This target is a DUF1353 domain-containing protein from Pseudomonas, and the binder is a nanobody of 124 residues. "DUF" marks a domain of unknown function, so the surface itself has to tell us what a binder needs. Both chains are numbered sequentially from their first residue, not by an antibody scheme.

Target sequence: MTFDLPYVGNGPGQFSSIPPLLPYKVGEWVLLDDLIYTDKTGRQHNAPKYFITDLASIPWITQPIFNSVDTRIEGVGHDWLYCFNQLPRAQCDALLREMLLVTGCDSARAELIYAGVRVGGSSRYTACTGGPKREDFAWEYMTPSEVKIYESAYKLAGLHV

Starting nanobody: EVQLVESGGGLVQPGGSLRLSCAASGRISSIGVMGWYRQAPGKGRELVAGIYTDVDTAGYADSVKGRFTISRDNAKNTLYLQMNSLRPEDTAVYYCAFLEISFNDYDDGDEIYWGQGTLVTVSS

Predicted complex (target, then binder):
Amino acid sequence: MTFDLPYVGNGPGQFSSIPPLLPYKVGEWVLLDDLIYTDKTGRQHNAPKYFITDLASIPWITQPIFNSVDTRIEGVGHDWLYCFNQLPRAQCDALLREMLLVTGCDSARAELIYAGVRVGGSSRYTACTGGPKREDFAWEYMTPSEVKIYESAYKLAGLHV
Amino acid sequence: EVQLVESGGGLVQPGGSLRLSCAASGRISSIGVMGWYRQAPGKGRELVAGIYTDVDTAGYADSVKGRFTISRDNAKNTLYLQMNSLRPEDTAVYYCAFLEISFNDYDDGDEIYWGQGTLVTVSS
């Protein structure tokens, strides 16, 4: 598991990995593989396997417009970016807009979704201060070797354990 | 540039009603969100009601759903918040806001125009 990858070049953004999602608890899903998005500047963003998402970074004002398009994977990526908490919120929100356009969301609708997270997302982003927490991952699904990998990533990243 | 001016705040007893108005001057783009935020003492601002300017879709925080109604009068360039069945926990400074979308402007304070705020006090 890595939180940062080297730049790979220029071009339109693309998903290089889109994982299956498994229901976890009511309103929550767990990633069964990494979600990897390479942005238009070539930077990769990696939502790791076993991340638990409830799309909380998509606020209630956005739900009617977000739910009217098939945009869940973009919402998962956005939820991770908030949880990771290494980018300014404005940049996380711009990446959501970019991901939506890459997957074929109409540009006007992508702008409305973007506007919604700009006005309603600050509470969730602030709650993620300090980055991912232990409870953000489904540790009970990990093998012993995967536990060691994730614990090492926490130590290297300085995350709360 | 957009200027927003709120009015209609005041003191009201629990169970009462108030109607807030927000007059906008300047250009309001067809794509954006107008909304009402509130800030109670010692707390951050929270969005309580918002309306998308392009499609007139409105949304409400759970704490005010069923009691507050947001609306626009486009001819008067005015946003309203009708607040019914007011409770002491609704006491706050209420702010009108408009998000103008900018593709290349990343700002920690967000790209939101704010009004000056209007105080609502719900107390016996």

The site is mostly helical. One helical stretch of the target runs from W60 to I65, another includes A90, A94, L95, R97 and E98, and a third spans E111 to V119. D39, K40 and T41 lie at the edge. The middle is greasy, with W60, I61, I65, L112, A115 and V119, while R97, E98, E111, R118 and K40 supply charge around it.

In the starting pose, binder residues V33, L47 and L99 pack near target V119, and Y52 reaches into the I61, I65 and L112 area. Binder I101 and F103 lie against the E111 to A115 stretch, Y106 sits on Q91 and A94, and D110 forms a salt bridge with R118. The structures, like every change in binding described here, are computed predictions, not measurements.

## G59->Y / F103->D

The first design changes two binder positions. G59, in CDR2, only grazes target W60, while F103, in CDR3, packs against target E111.

Predicted affinity falls, so the starting nanobody remains the reference. Neither new side chain is placed confidently. A likely contributor is D103, which would bring a negative charge towards the already negative E111, but the two mutations are not separated.

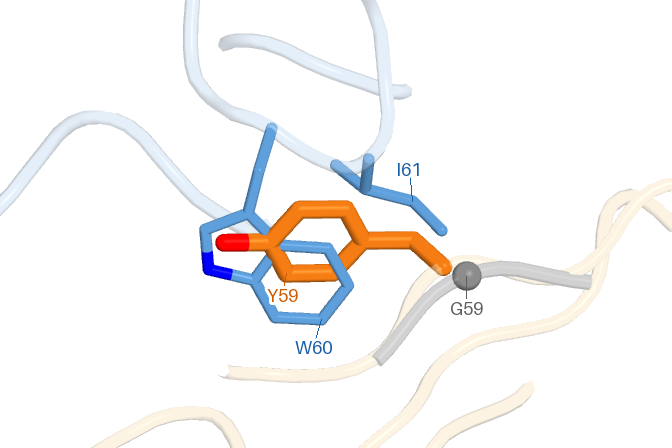
Close-up of G59->Y, laid onto the earlier design's pose, with the old side chain in gray, the new one in orange and target residues W60 and I61 in blue. Throughout, dashed lines are the polar contacts of just the one model drawn; the discussion ignores those that don't recur across predictions.

## V55->T

V55 is a CDR2 residue whose small hydrophobic side chain packs against target L112. Threonine is close to valine in size but carries a hydroxyl.

The mutation leaves predicted affinity essentially unchanged, and the reference stays as it was. T55 makes only slight contact with L112. The similar size of the two side chains may explain why so little changes.

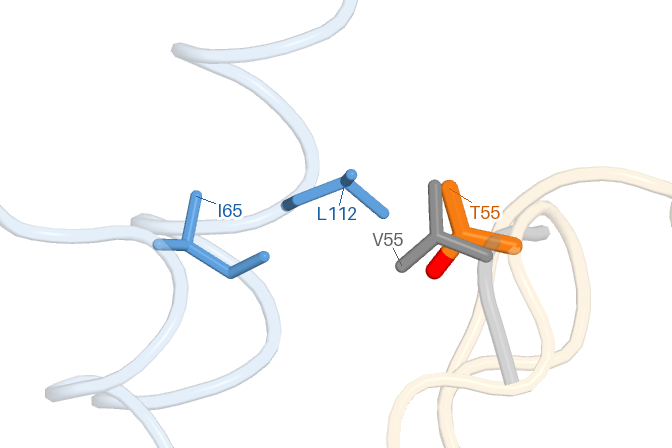
Close-up of V55->T with target residues I65 and L112.

## Y52->W

Y52 is a central CDR2 contact. Its ring packs among target I61, I65, L112 and G116, and its side chain hydrogen-bonds to the backbone of I61. Tryptophan keeps a large aromatic group but changes its shape.

Binding is predicted to be about as good as before, so the reference does not move. The model does not settle W52 reliably, so its contacts cannot be compared one by one. Perhaps another big aromatic side chain can still cover this greasy surface.

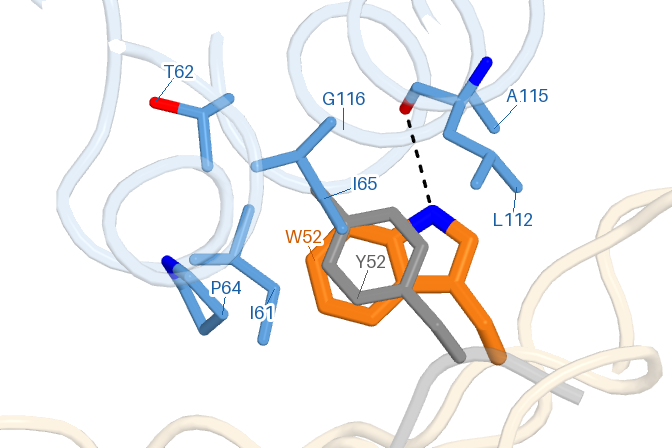
Close-up of Y52->W with target residues I61, T62, P64, I65, L112, A115 and G116.

## I51->W / D54->F / I101->Y

This design puts an aromatic residue at three binder positions. In CDR2, I51 brushes target I61 and D54 brushes L112. In CDR3, I101 packs more fully against E111, Y114 and A115.

The combination is predicted to impair binding, and the starting nanobody is kept. None of the three new side chains has a dependable position in the model. Added bulk may be hard to fit between surfaces that are already close, though the result cannot be pinned on any one of them.

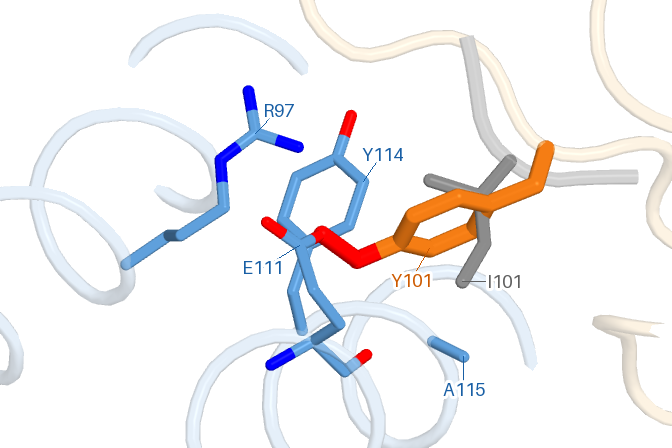
Close-up of I101->Y with target residues R97, E111, Y114 and A115.

## D54->S / I101->V / D105->S

Two of those positions change again, now to smaller residues, along with a third. D54 grazes target L112, I101 packs against E111, Y114 and A115, and D105, in CDR3, has no steady contact with the target.

Predicted affinity rises, and this triple mutant becomes the reference. V101 keeps its packing on Y114 and A115 but gives up E111, while S54 still only brushes L112. The backbone of S105 now hydrogen-bonds to target R97, and the unchanged D110 also packs against Y114. Valine may suit the spot by staying hydrophobic with less bulk, but the gain belongs to the set.

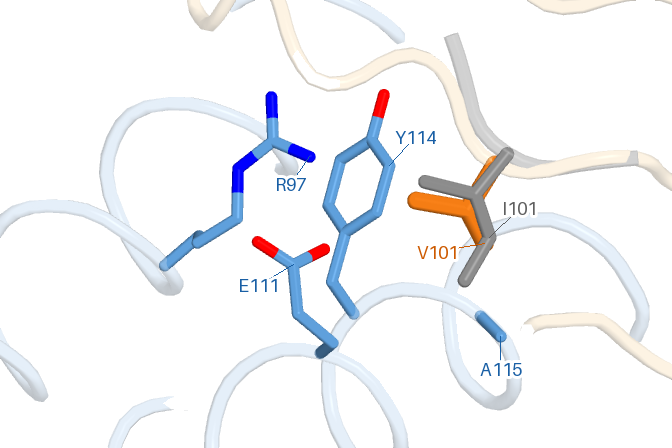
Close-up of I101->V with target residues R97, E111, Y114 and A115.

## V33->F / G50->K / Y106->H

In the new reference, V33 of CDR1 packs against target A115 and V119, and G50 of CDR2 grazes W60 and I61. Y106 of CDR3 lies over K40, T41 and L95 and hydrogen-bonds to E98. All three change here.

Predicted affinity drops sharply, so the reference is retained. The new side chains are not confidently placed. One plausible problem is K50, which would bring a long, charged side chain to a hydrophobic part of the target, but the larger F33 and the loss of Y106 could matter as well.

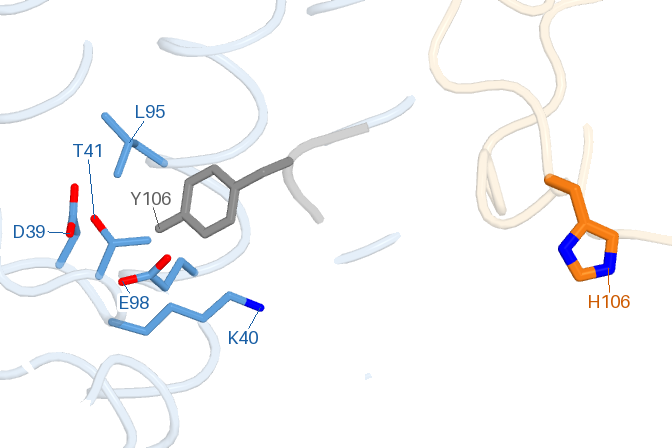
Close-up of Y106->H, laid onto the earlier design's pose, with target residues D39, K40, T41, L95 and E98.

## Y106->N

Here Y106 is mutated alone. It starts with the same packing on target K40, T41 and L95 and the same hydrogen bond to E98. Asparagine is polar but much smaller, and has no ring.

No real change in affinity is predicted, and the reference stands. N106 reaches little more than the edge of K40, and the hydrogen bond from the S105 backbone to R97 disappears too. The contacts do not explain why losing so much costs so little.

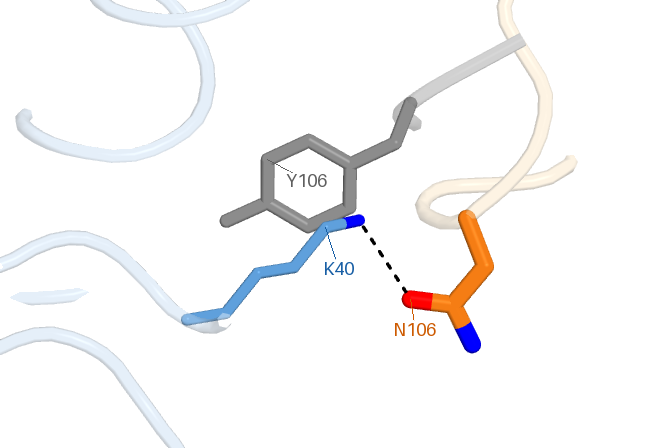
Close-up of Y106->N, with the old binder laid onto the new pose, and target residue K40.

## Y52->V / L99->W

Y52 packs against target I61, I65 and L112, and in this reference its side chain hydrogen-bonds to the backbone of L112. L99, in CDR3, packs against A115, R118 and V119. One mutation removes an aromatic ring and the other adds one.

Binding is predicted to be badly impaired, and the reference is unchanged. Neither replacement settles into a trustworthy pose. Valine is too small to cover what tyrosine covers and cannot make its side-chain hydrogen bond, which may account for part of the loss. The share due to W99 is unknown.

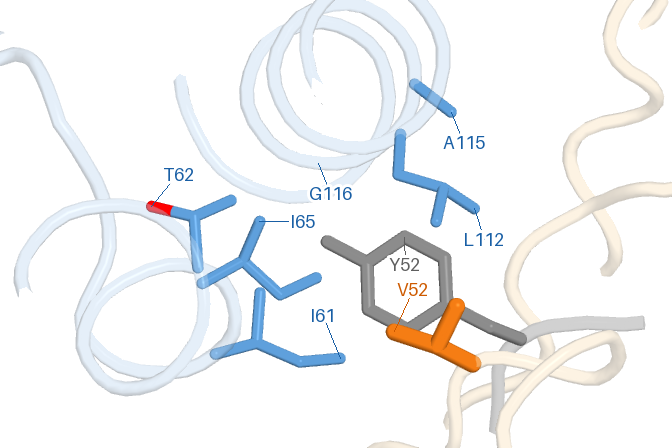
Close-up of Y52->V with target residues I61, T62, I65, L112, A115 and G116.

## S102->F / D108->G

Both mutations lie in CDR3. The backbone of S102 hydrogen-bonds to target R97, and D108 packs against A90.

The pair comes out level with the reference, which is therefore kept. F102 now merely skims R97, and G108 has no lasting contact with the target. On paper the design has lost interactions, and the contacts give no clear reason why predicted affinity holds.

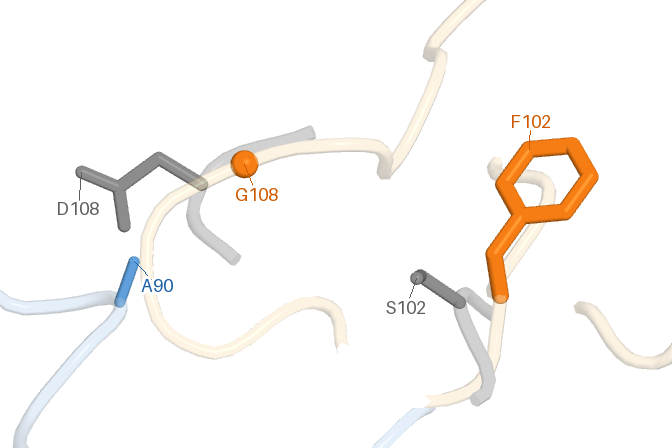
Close-up of S102->F and D108->G with target residue A90.

## M34->L / I112->E

Neither of these binder residues has a steady contact with the target. M34 is in CDR1 and I112 is near the end of CDR3. The first mutation swaps one hydrophobic side chain for another, while the second introduces a negative charge.

Predicted affinity rises by a large margin, and the double mutant becomes the reference. L34 and E112 still do not touch the target. Several contacts elsewhere even vanish: the Y52 hydrogen bond to the L112 backbone, L99's packing on A115, and the S105 backbone hydrogen bond to R97. The contacts therefore do not explain the gain. Any benefit would have to be indirect, and it cannot be divided between the two.

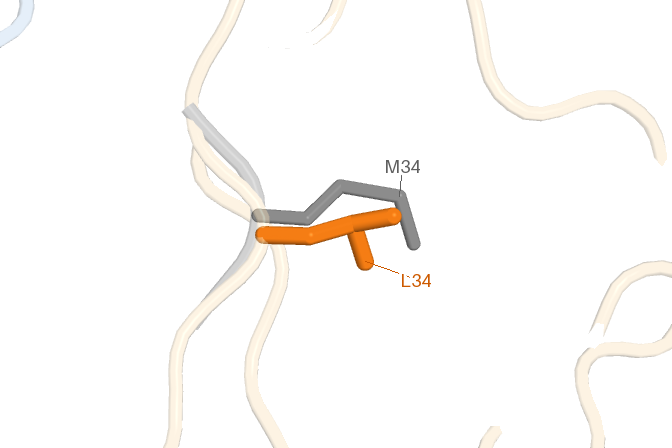
Close-up of M34->L, where no target residue is close enough to be drawn.

## G50->K / V55->P / G59->D

All three positions are in CDR2. G50 grazes target I61, V55 packs against L112, and G59 lightly touches W60, I61 and P64.

This design is predicted to bind far more weakly, so the reference carries on. The model gives no reliable position for any of the new side chains. K50 and D59 would both bring charge close to hydrophobic target residues, a likely penalty, although P55 may contribute too.

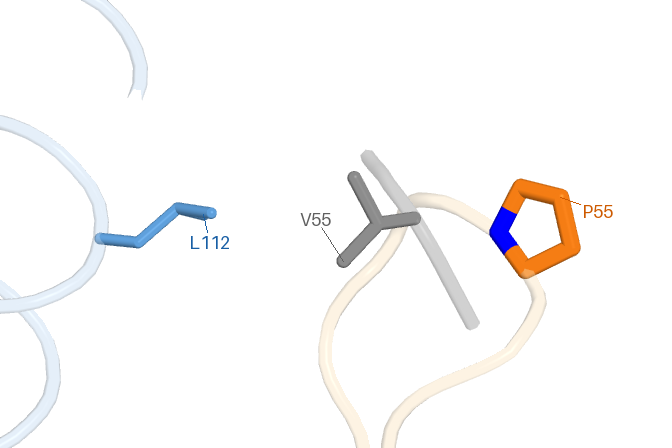
Close-up of V55->P, laid onto the earlier design's pose, with target residue L112.

## F103->L

F103 packs against target R97 and E111. Leucine keeps the position hydrophobic but replaces the flat ring with a smaller, branched side chain.

This single mutation is predicted to improve binding, and it joins the reference. L103 keeps both contacts and adds packing on Y114. Elsewhere, L47 regains contact with V119, while D110 loses a hydrogen bond to Y114. The smaller side chain probably fits better beside Y114 while remaining greasy.

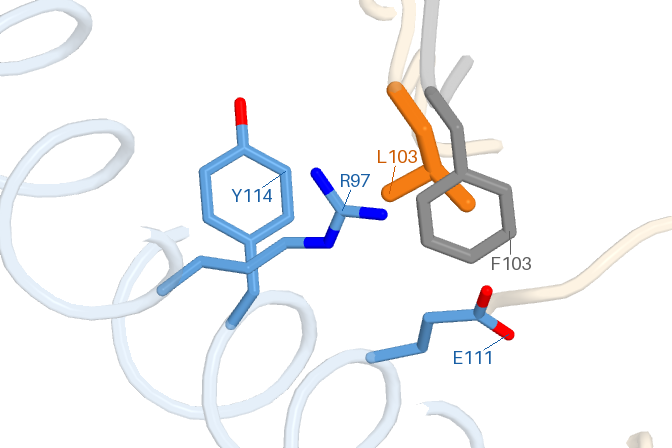
Close-up of F103->L with target residues R97, E111 and Y114.

## G50->E / V55->A / L99->W

G50 again starts by grazing target I61, V55 packs against L112, and L99 packs against R118 and V119. The mutations add a negative charge, trim a side chain and enlarge another.

Predicted affinity falls steeply, leaving the reference in place. None of the three replacements is confidently positioned. The charge of E50 beside a hydrophobic patch is one likely cost, but the smaller A55 and bulkier W99 cannot be ruled out.

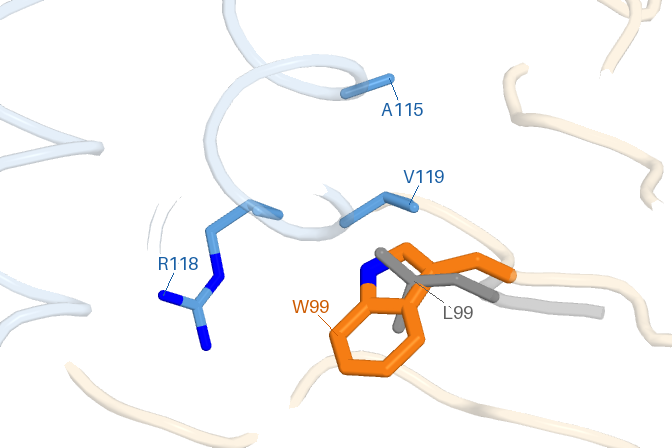
Close-up of L99->W with target residues A115, R118 and V119.

## Y106->N / D110->S

Y106->N returns, now in a reference where Y106 is more deeply engaged. It packs against target D39, K40, T41, Q91, A94, L95 and E98, and hydrogen-bonds to E98. D110 holds its salt bridge with R118.

The pair is predicted to impair binding severely, and the reference remains. N106 has no steady contact, S110 only brushes Y114 and R118, and L103 loses its packing on R97. Serine has no charge with which to pair with R118, a probable part of the loss. How much comes from position 106 is not resolved.

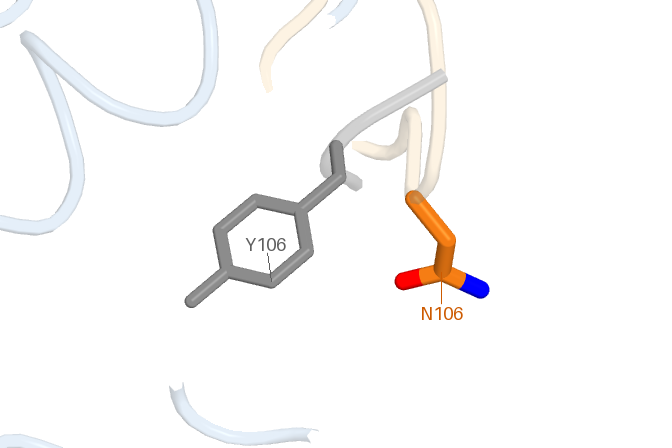
Close-up of Y106->N, with the old binder laid onto the new pose, where no target residue is close enough to be drawn.

## T57->L

T57, in CDR2, packs against target P64 and I65. Leucine is larger and purely hydrophobic, which might seem suited to such neighbors.

Predicted affinity nevertheless falls, and threonine stays in the reference. L57 packs against the same two residues, so the contacts do not reveal what has been lost.

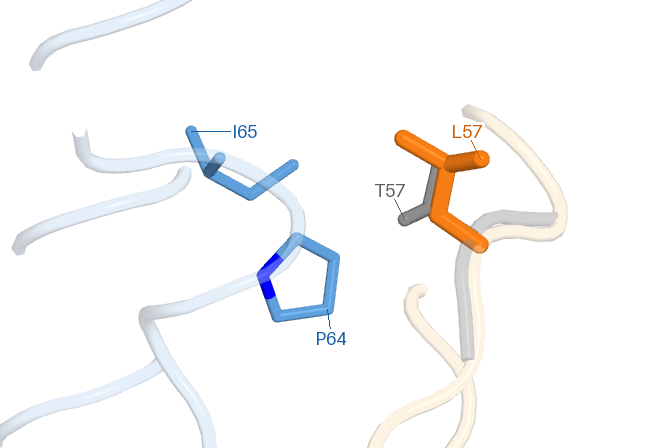
Close-up of T57->L with target residues P64 and I65.

## Y52->F / T57->S / S105->D

Y52 packs against target I61, I65, L112, A115 and G116, and its side chain hydrogen-bonds to the I61 backbone. T57 packs against P64 and I65, while S105 just grazes A94.

Together the mutations cause a large predicted loss of affinity, and the reference is not replaced. F52 keeps all the packing but lacks the hydroxyl and its hydrogen bond. S57 touches P64 and I65 only lightly, and L47 loses V119. D105 does gain a salt bridge with R97, evidently not enough to compensate. The missing Y52 hydrogen bond is a reasonable suspect, not an isolated cause.

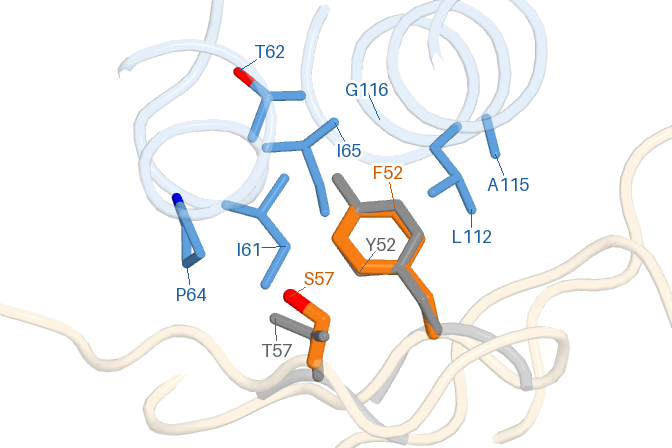
Close-up of Y52->F and T57->S with target residues I61, T62, P64, I65, L112, A115 and G116.

## The best design

The best design overall is the reference that F103->L completed. It carries M34->L, D54->S, I101->V, F103->L, D105->S and I112->E relative to the start, and its predicted affinity is far higher. Its modelled interface is moderately confident.

Final nanobody: EVQLVESGGGLVQPGGSLRLSCAASGRISSIGVLGWYRQAPGKGRELVAGIYTSVDTAGYADSVKGRFTISRDNAKNTLYLQMNSLRPEDTAVYYCAFLEVSLNSYDDGDEEYWGQGTLVTVSS

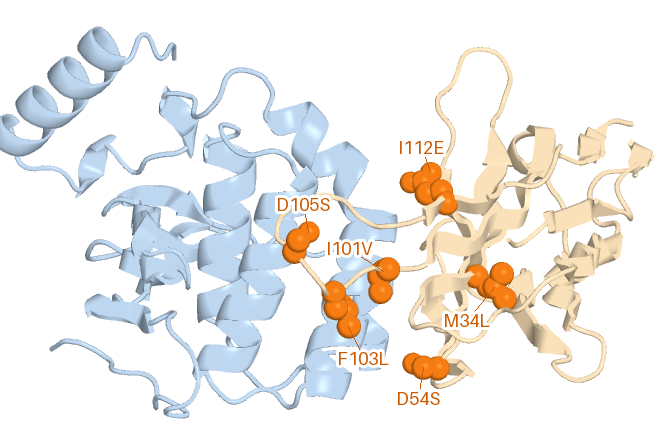
The whole final complex, with the target in pale blue, the binder in pale orange and the side chains that differ from the start as orange spheres.

## What this target wants from a binder

The predictions favor a hydrophobic core framed by a few well-placed polar and charged groups. At binder position 52, tyrosine covers I61, I65 and L112 and adds a hydrogen bond. Tryptophan is tolerated in the starting design, while valine and phenylalanine appear only in combinations that lose heavily.

Around it, the predictions favor compact side chains. Position 55 accepts valine or threonine, and position 57 prefers threonine to leucine. Position 101 does well with valine and position 103 with leucine, the latter shown by a single mutation. Leucine is the safer choice at 99, since tryptophan occurs only in two strongly losing combinations. Glycine is likewise safer at 50, where every design with lysine or glutamate does badly, always alongside other mutations.

At the rim, an acid at 110 can pair with R118, and tyrosine at 106 can span K40 to E98. The value of that tyrosine seems to depend on context, because asparagine costs nothing in one reference but belongs to a heavily losing pair in a later one. An added salt bridge to R97 does not rescue a design weakened elsewhere.

What to avoid, then, is charge facing the W60 and I61 patch and extra bulk where the fit is already close. The large gain from M34->L / I112->E adds a last lesson: residues that never touch the target can still matter to the prediction, even when the contacts do not show why.